A lone phenylalanine sits in a stretch of loops on the target, a pentapeptide repeat-containing protein from Paracoccaceae. It is the only aromatic residue in a site that also holds several leucines, arginines and aspartates. A script made swaps in a nanobody designed against this site, each time starting from the best design so far, called the baseline here. All the structures and binding effects described below were predicted, and none was measured.

The target sequence: MNSRTAIIPSDGQPLRLERAFIRRTVLDGADLTEANLTRADMTGASARGANFKNTILNKTIMRGVDLTGALNITVDQLADALIDDTTILPNYIDRAAVERLQRARRGGLL

The starting nanobody: QVQLQESGGGLVQAGGSLRLSCAASGSDSTFNIMGWYRQAPGKQREFVAISVSGVNLYAGSVKGRFTISRDNAKNTVYLQMNSLEPEDTAVYYCNVRDEDGSYWGQGTQVTVSA

Predicted structure:
Amino acid sequence: MNSRTAIIPSDGQPLRLERAFIRRTVLDGADLTEANLTRADMTGASARGANFKNTILNKTIMRGVDLTGALNITVDQLADALIDDTTILPNYIDRAAVERLQRARRGGLL
Amino acid sequence: QVQLQESGGGLVQAGGSLRLSCAASGSDSTFNIMGWYRQAPGKQREFVAISVSGVNLYAGSVKGRFTISRDNAKNTVYLQMNSLEPEDTAVYYCNVRDEDGSYWGQGTQVTVSA
Repeated sequence: MNSRTAIIPSDGQPLRLERAFIRRTVLDGADLTEANLTRADMTGASARGANFKNTILNKTIMRGVDLTGALNITVDQLADALIDDTTILPNYIDRAAVERLQRARRGGLL
Repeated sequence: QVQLQESGGGLVQAGGSLRLSCAASGSDSTFNIMGWYRQAPGKQREFVAISVSGVNLYAGSVKGRFTISRDNAKNTVYLQMNSLEPEDTAVYYCNVRDEDGSYWGQGTQVTVSA
């Protein structure tokens, strides 16, 4: 476990879930607000109705994740994540927009 | 072989408190995730809380009222439930997970009367 934030958070520090192993776990309705899920593995997890406001999804593995009804998740966040056609997106997210932004970001890294 | 023993359920009036415990035995395994789920009659099992990587995650419906904690020396996870409402009535199941799979307890009944 990364110990950079070993101080017990009681003061509004972000939830530190970098590289967390959360495969096939049911998190429906979870409050993930401001959580740092950088490089976390959520493969096959369920997060129906979960709140992703300001959640960091950089390189978060979200293949097979069910995001039906997820709250406050954005195209920008999803473009940072690793999703595929098995990832179920909430109805307000345009998958084509996510893919377009992913391509633009990949091209810009060249 | 992992075995889970839940305890602490019971009957309580609305506004009351209960503390659930779940002890894991039968393995030297360290569990990455320990948590609680619940199932009300006629409903699907739903997420309540998990402890993962030193961080606690809650369903929005219980955040601020329920507190998960764990004692690694006893391989035990707890759920402190305060300000209980009749809608919290359910069988509460302990769940632990490692890289190889997940394990479920038999459940403990929590009944909250108006």

Residues are numbered sequentially along each chain, so the nanobody's numbers do not follow an antibody scheme.

The starting design used all three of its binding loops, the CDRs. In CDR1, N32 hydrogen-bonded to the backbone of that phenylalanine, the target's F21, and I33 rested on target I22. In CDR2, I50, V55 and L57 covered the target's L15, R16, L17, L27 and L32 between them, while Y58 made a backbone-to-backbone hydrogen bond with target D31. In CDR3, R97 bonded to target T25 and the backbone of target R24, and E99 lay against target F21.

The framework took part too. Y37 bonded to the backbone of target V26, and F47 leaned on target V26, L27 and A30. G60 paired its backbone with that of target G29, and K63 formed a salt bridge with target D31.

Trial 1 was I33→W, which made the nanobody much less likely to bind, by the model. The isoleucine had sat against target I22, but with tryptophan the complex could not be placed with confidence. The double ring may have been too bulky for the spot, though there was no reliable structure to confirm it.

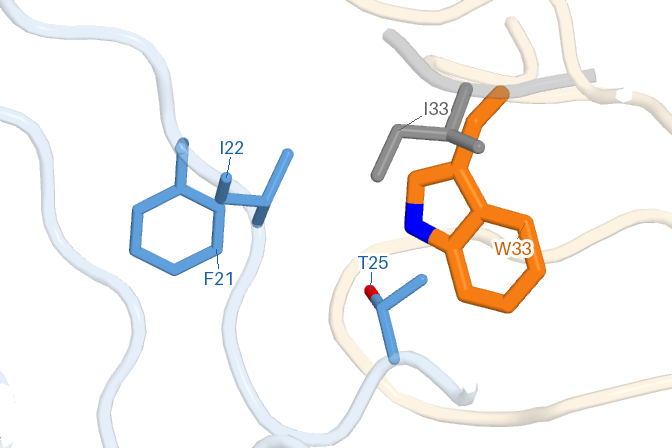
The I33→W swap beside target F21, I22 and T25, with the old side chain in gray, the new one in orange and the target's residues in blue. Each close-up shows one of several predicted models, with close polar atoms joined by dashes; some don't hold up in repeat predictions, and the text doesn't count them.

With N56→I in trial 2, predicted binding again became far less likely. This CDR2 asparagine had only grazed target L15, yet replacing it left no dependable arrangement of the two proteins. So faint a contact does not explain the drop. Asparagine can adopt backbone angles that the β-branched isoleucine resists, so the loop's shape may have suffered.

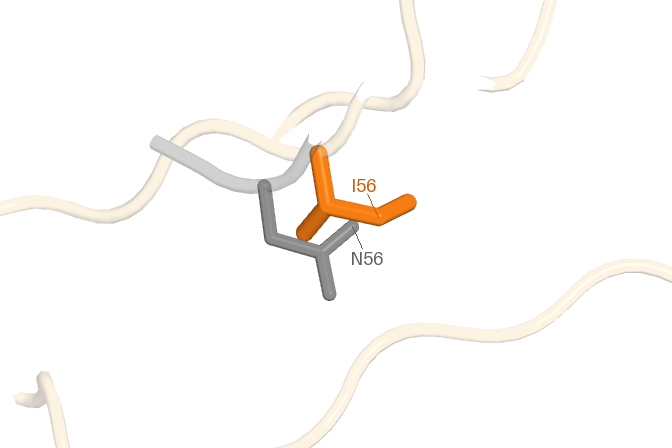
The N56→I swap, with no target residue near enough to be drawn.

Trial 3 made the swap L57→I, and the model judged the design more likely to bind. Both side chains lay on target L17 and L32. Elsewhere, V55 came off target R16 and R97 lost its hydrogen bond to target T25, so the contacts offered no clear reason for the gain. Moving the branch closer to the backbone may have suited the loop while keeping the leucines covered. I57 became part of the baseline.

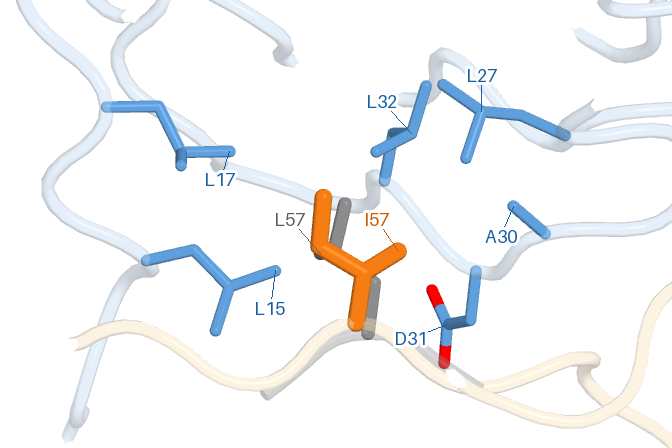
The L57→I swap among target L15, L17, L27, A30, D31 and L32.

Trial 4 combined I33→K/N56→T, and the modelled chance of binding fell sharply. In this baseline I33 only brushed target F21, I22 and T25. Lysine did more, pressing on target F21 and I22 and bonding to the backbone of target F21 and R23, while T56 stayed at the fringe of target L15. However, N32 lost its own bond to target F21, and I50 and V55 slipped off target L27 and L15. The new bonds may have come at the expense of better contacts, though the loss cannot be assigned to either swap alone.

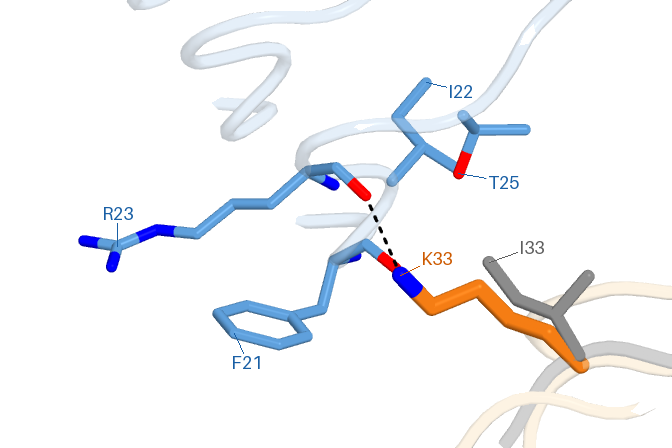
The I33→K swap with target F21, I22, R23 and T25.

The pair in trial 5, N56→Q/A59→G, gave a design the model rated less likely to bind. Glutamine skimmed target L15 as asparagine had. A59 had lightly touched target G29, A30 and D31, and glycine kept only the first two. These small differences explain little, although glycine could have made CDR2 more flexible.

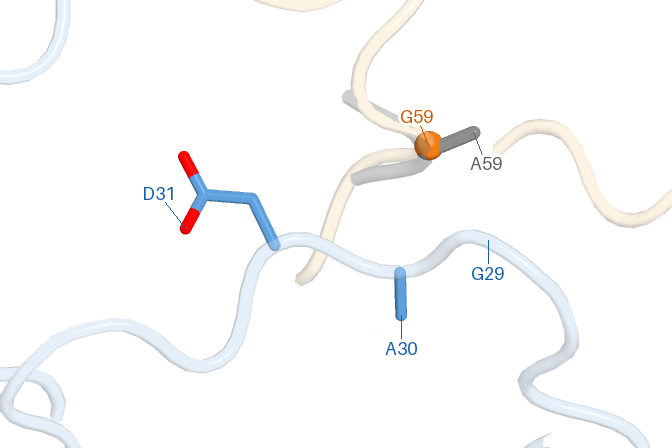
The A59→G swap next to target G29, A30 and D31.

Trial 6 tested I33→Q, and binding was predicted to be less likely. Glutamine replaced the isoleucine's light contacts by settling on target T25 and hydrogen-bonding to it, and V55 regained target R16. A polar group has to shed water to make such a bond, which may be why it was a poor trade for a hydrophobic side chain.

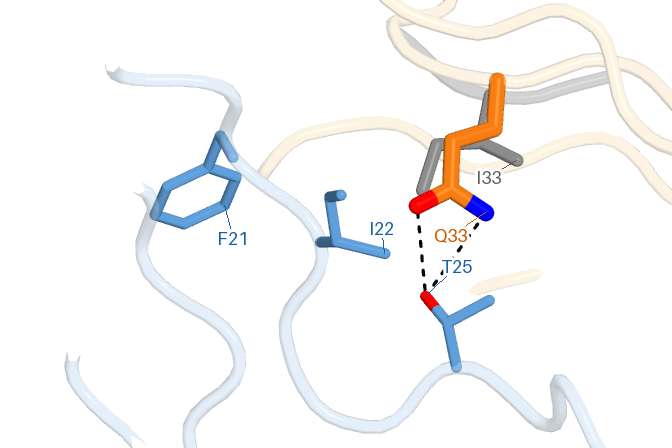
The I33→Q swap near target F21, I22 and T25.

In trial 7, N56→P made the nanobody more likely to bind, according to the model. Proline had the same glancing contact with target L15 as asparagine, and the gains appeared elsewhere. V52 settled on target L17, R97 recovered its bond to target T25, and E99 lay against target F21. Proline's ring restricts the backbone, so it plausibly held CDR2 in a shape that seated other residues better. The baseline now carried P56 and I57.

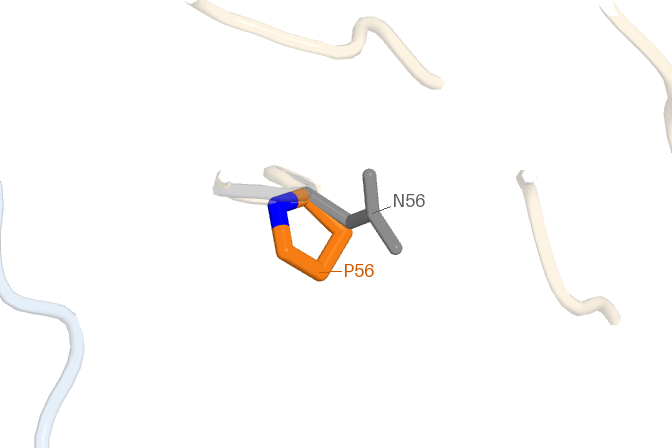
The N56→P swap, with no target residue within drawing distance.

Trial 8 brought I33→V/V52→M, which the model found far less likely to bind. I33 had been resting on target I22 and T25 in the new baseline, whereas the shorter valine hardly reached target F21. Methionine extended position 52 from target L17 onto A20 and I22, and F47 picked up target V26. Meanwhile N32 and R97 lost their bonds to the backbone of target F21 and R24, and I57 left target L32. Either swap, or both, may have shifted how the nanobody sat.

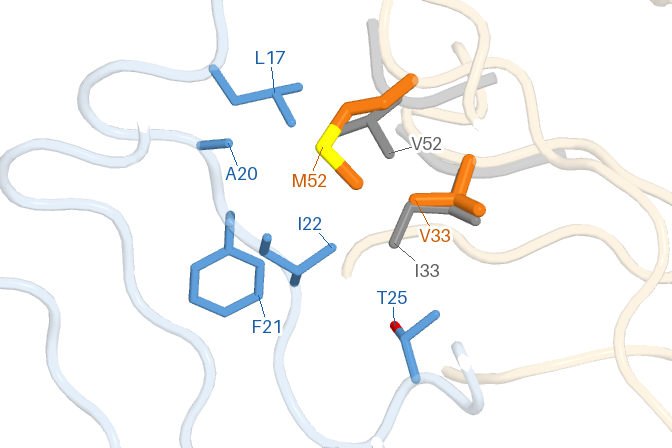
The I33→V/V52→M swaps with target L17, A20, F21, I22 and T25.

Trial 9 repeated I33→Q, now with P56 in place, and the design was again less likely to bind by the model. Glutamine exchanged the isoleucine's snug contact with target I22 and T25 for hydrogen bonds to target T25 and the backbone of target F21. I50 came away from target L27, and R97 lost its bond to target T25. On two different baselines, then, polar bonds seemed unable to substitute for isoleucine.

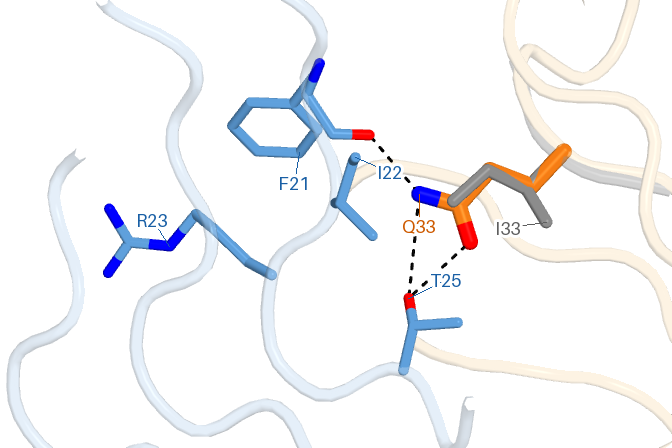
The I33→Q swap alongside target F21, I22, R23 and T25.

V52→T, in trial 10, steeply lowered the predicted likelihood of binding. Valine had lain on target L17, and the threonine design yielded no trustworthy placement. The two residues have nearly the same shape, with a hydroxyl replacing a methyl, so polarity beside the leucine is a likely cause.

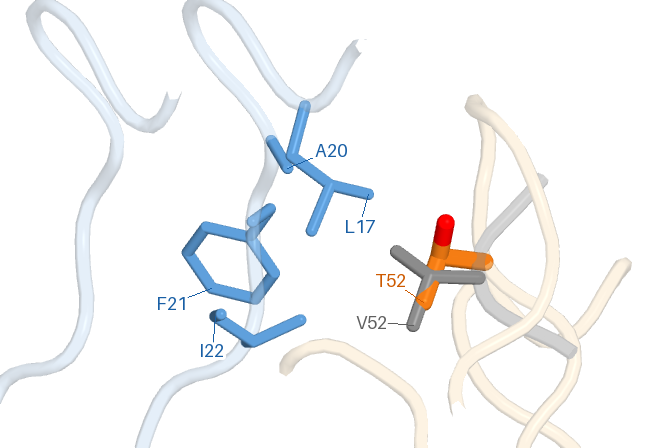
The V52→T swap with target L17, A20, F21 and I22.

Trial 11 was P56→R, and the model considered binding much less likely. Arginine touched target L15 as faintly as proline had, but V52 lost its hold on target L17. That contact had arrived with the proline, which supports the idea that position 56 acted through the shape of the loop.

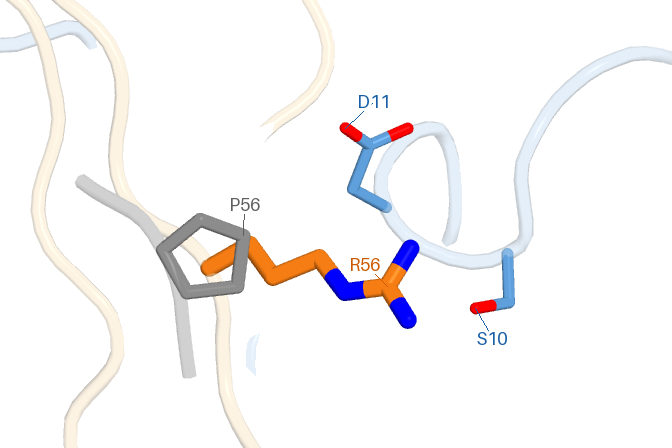
The P56→R swap near target S10 and D11.

After V52→Y/R97→F in trial 12, the design was far less likely to bind in the model's estimate. Tyrosine spread from target L17 across A20, F21 and I22 and bonded to the backbone of target F21, while N32 lost its bond to that residue. Phenylalanine lay on target R23 and R24. It removed a positive charge near those arginines, but its ring could not make R97's hydrogen bonds to the target's R24 backbone and T25. The lost bonds may have outweighed the added surface, though the effects of the two swaps could not be separated.

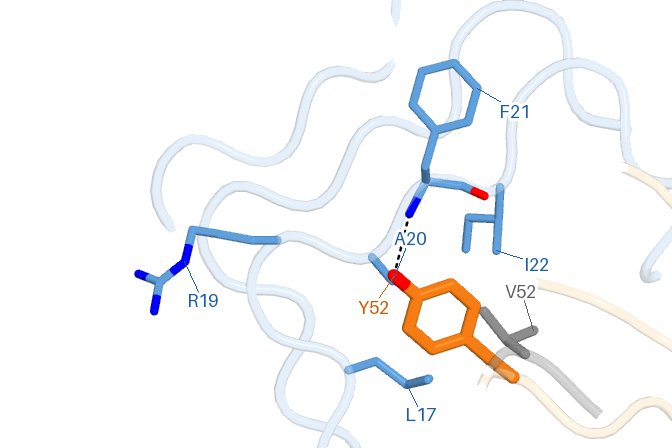
The V52→Y swap among target L17, R19, A20, F21 and I22.

Trial 13 made the single swap V52→L, and modelled binding became much less likely. Leucine kept valine's contact with target L17 and added target A20 and I22, with nothing lost elsewhere. The contacts therefore do not account for the result. Taken with the threonine trial, it suggests that this position needed both valine's compact shape and its nonpolar surface.

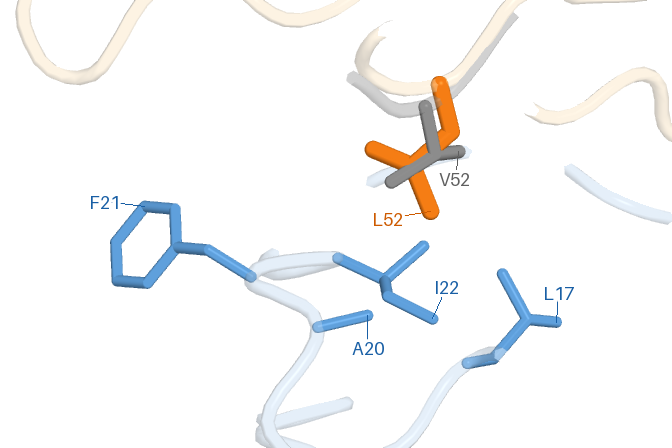
The V52→L swap beside target L17, A20, F21 and I22.

P56→Y followed in trial 14, leaving the nanobody less likely to bind, by the model. Tyrosine, like proline, only skirted target L15. F47 gained target V26, but V52 parted from target L17 and E99 from target F21. The penalty was smaller than with arginine, and it again pointed to an indirect role for the proline.

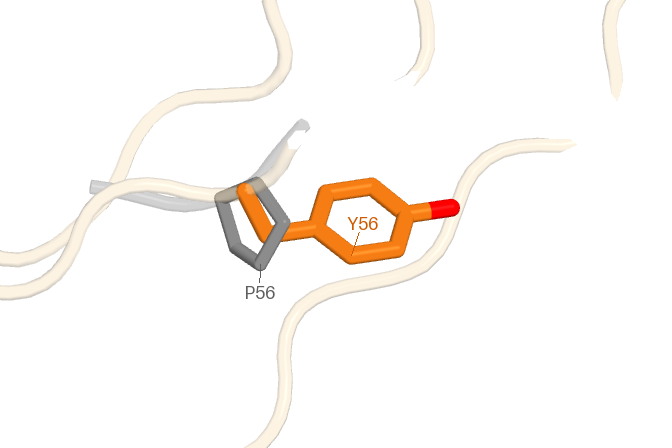
The P56→Y swap, with no target residue close enough to appear.

Trial 15 paired V52→P/Y58→H, and the computed prospect of binding dropped a long way. V52 had rested on target L17 and Y58 had bonded to target D31, but the new design could not be positioned reliably. Histidine could in principle keep that bond, since it ran between backbones. Another proline might have distorted CDR2, though neither swap was tested alone.

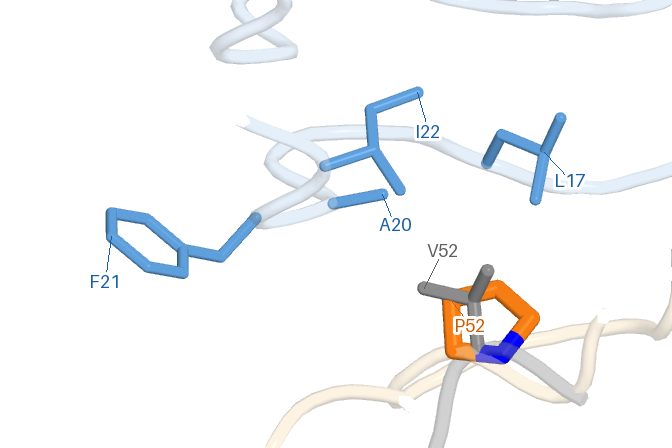
The V52→P swap near target L17, A20, F21 and I22.

In trial 16, P56→T/I57→L produced a design far less likely to bind, as the model saw it. The restored leucine covered target L15 as well as L17 and L32, and threonine kept only the faint touch on target L15. V52 lost target L17, and R97 lost its bond to target T25. Both earlier improvements had been removed together, and each removal may have contributed.

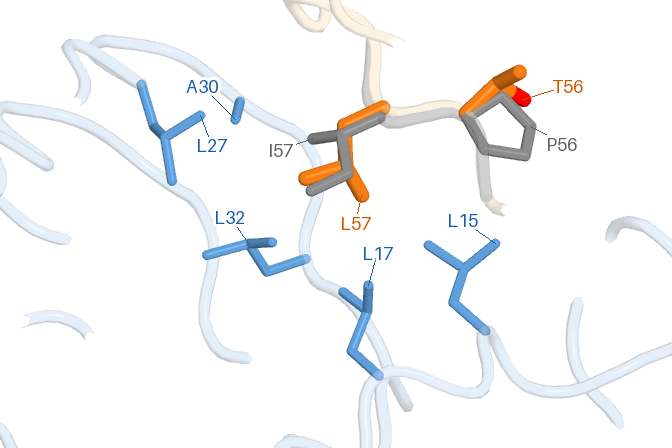
The P56→T/I57→L swaps with target L15, L17, L27, A30 and L32.

Trial 17 introduced G54→S/G101→S, and the model rated the result more likely to bind. Neither glycine had kept a consistent contact with the target. S54 in CDR2 just reached target A6 and I8, while S101 in CDR3 still had no lasting partner. Serine allows fewer backbone conformations than glycine, so steadier loops are a possible explanation, but neither swap can take the credit alone. Both were carried forward.

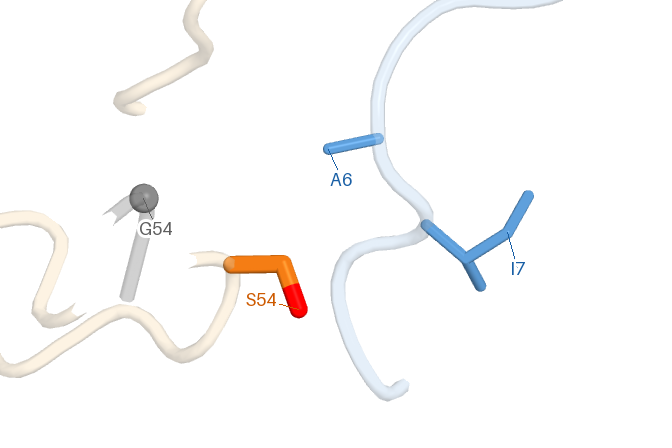
The G54→S swap next to target A6 and I7.

That design was the best overall. It carried G54→S/N56→P/L57→I/G101→S, had a confidently predicted interface, and was far more likely to bind than the starting nanobody, by the model.

Its sequence: QVQLQESGGGLVQAGGSLRLSCAASGSDSTFNIMGWYRQAPGKQREFVAISVSSVPIYAGSVKGRFTISRDNAKNTVYLQMNSLEPEDTAVYYCNVRDEDSSYWGQGTQVTVSA

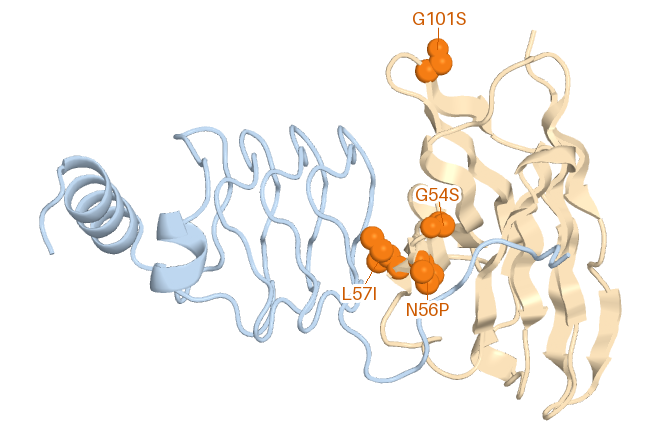
The whole final complex, with the target in pale blue, the binder in pale orange and the side chains that differ from the start as orange spheres.

Against this target, the predictions favored compact hydrophobic side chains over the leucines. In the final design, I50 sat on target L27, V52 on target L17, V55 on target L15 and L17, and I57 on target L17 and L32. Isoleucine was preferred to leucine at binder position 57, and it was the best residue tried at 33, beside target I22. Proline was favored at 56, probably for shaping the loop, and it ended up resting on target I8. Serines at 54 and 101 were favored as a pair.

Around that core, the best modelled interface kept hydrogen bonds to the target's backbone: N32 to target F21, Y37 to target V26, Y58 to target D31, G60 to target G29, and R97 to target R23 and R24. R97 also bonded to target T25, K63 kept its salt bridge with target D31, E99 lay on target F21, and F47 covered target L27, D28 and A30. Most of these binder residues were never swapped, so they are features to preserve without being proven optimal.

The predictions argued against bulky or polar residues at binder position 33, anything larger or more polar than valine at 52, and giving up the proline at 56. Several designs gained contacts at the swapped residue and still fared worse, often while losing established ones such as N32's bond to target F21. The model favored modest swaps that kept the target's leucines covered and its backbone bonded.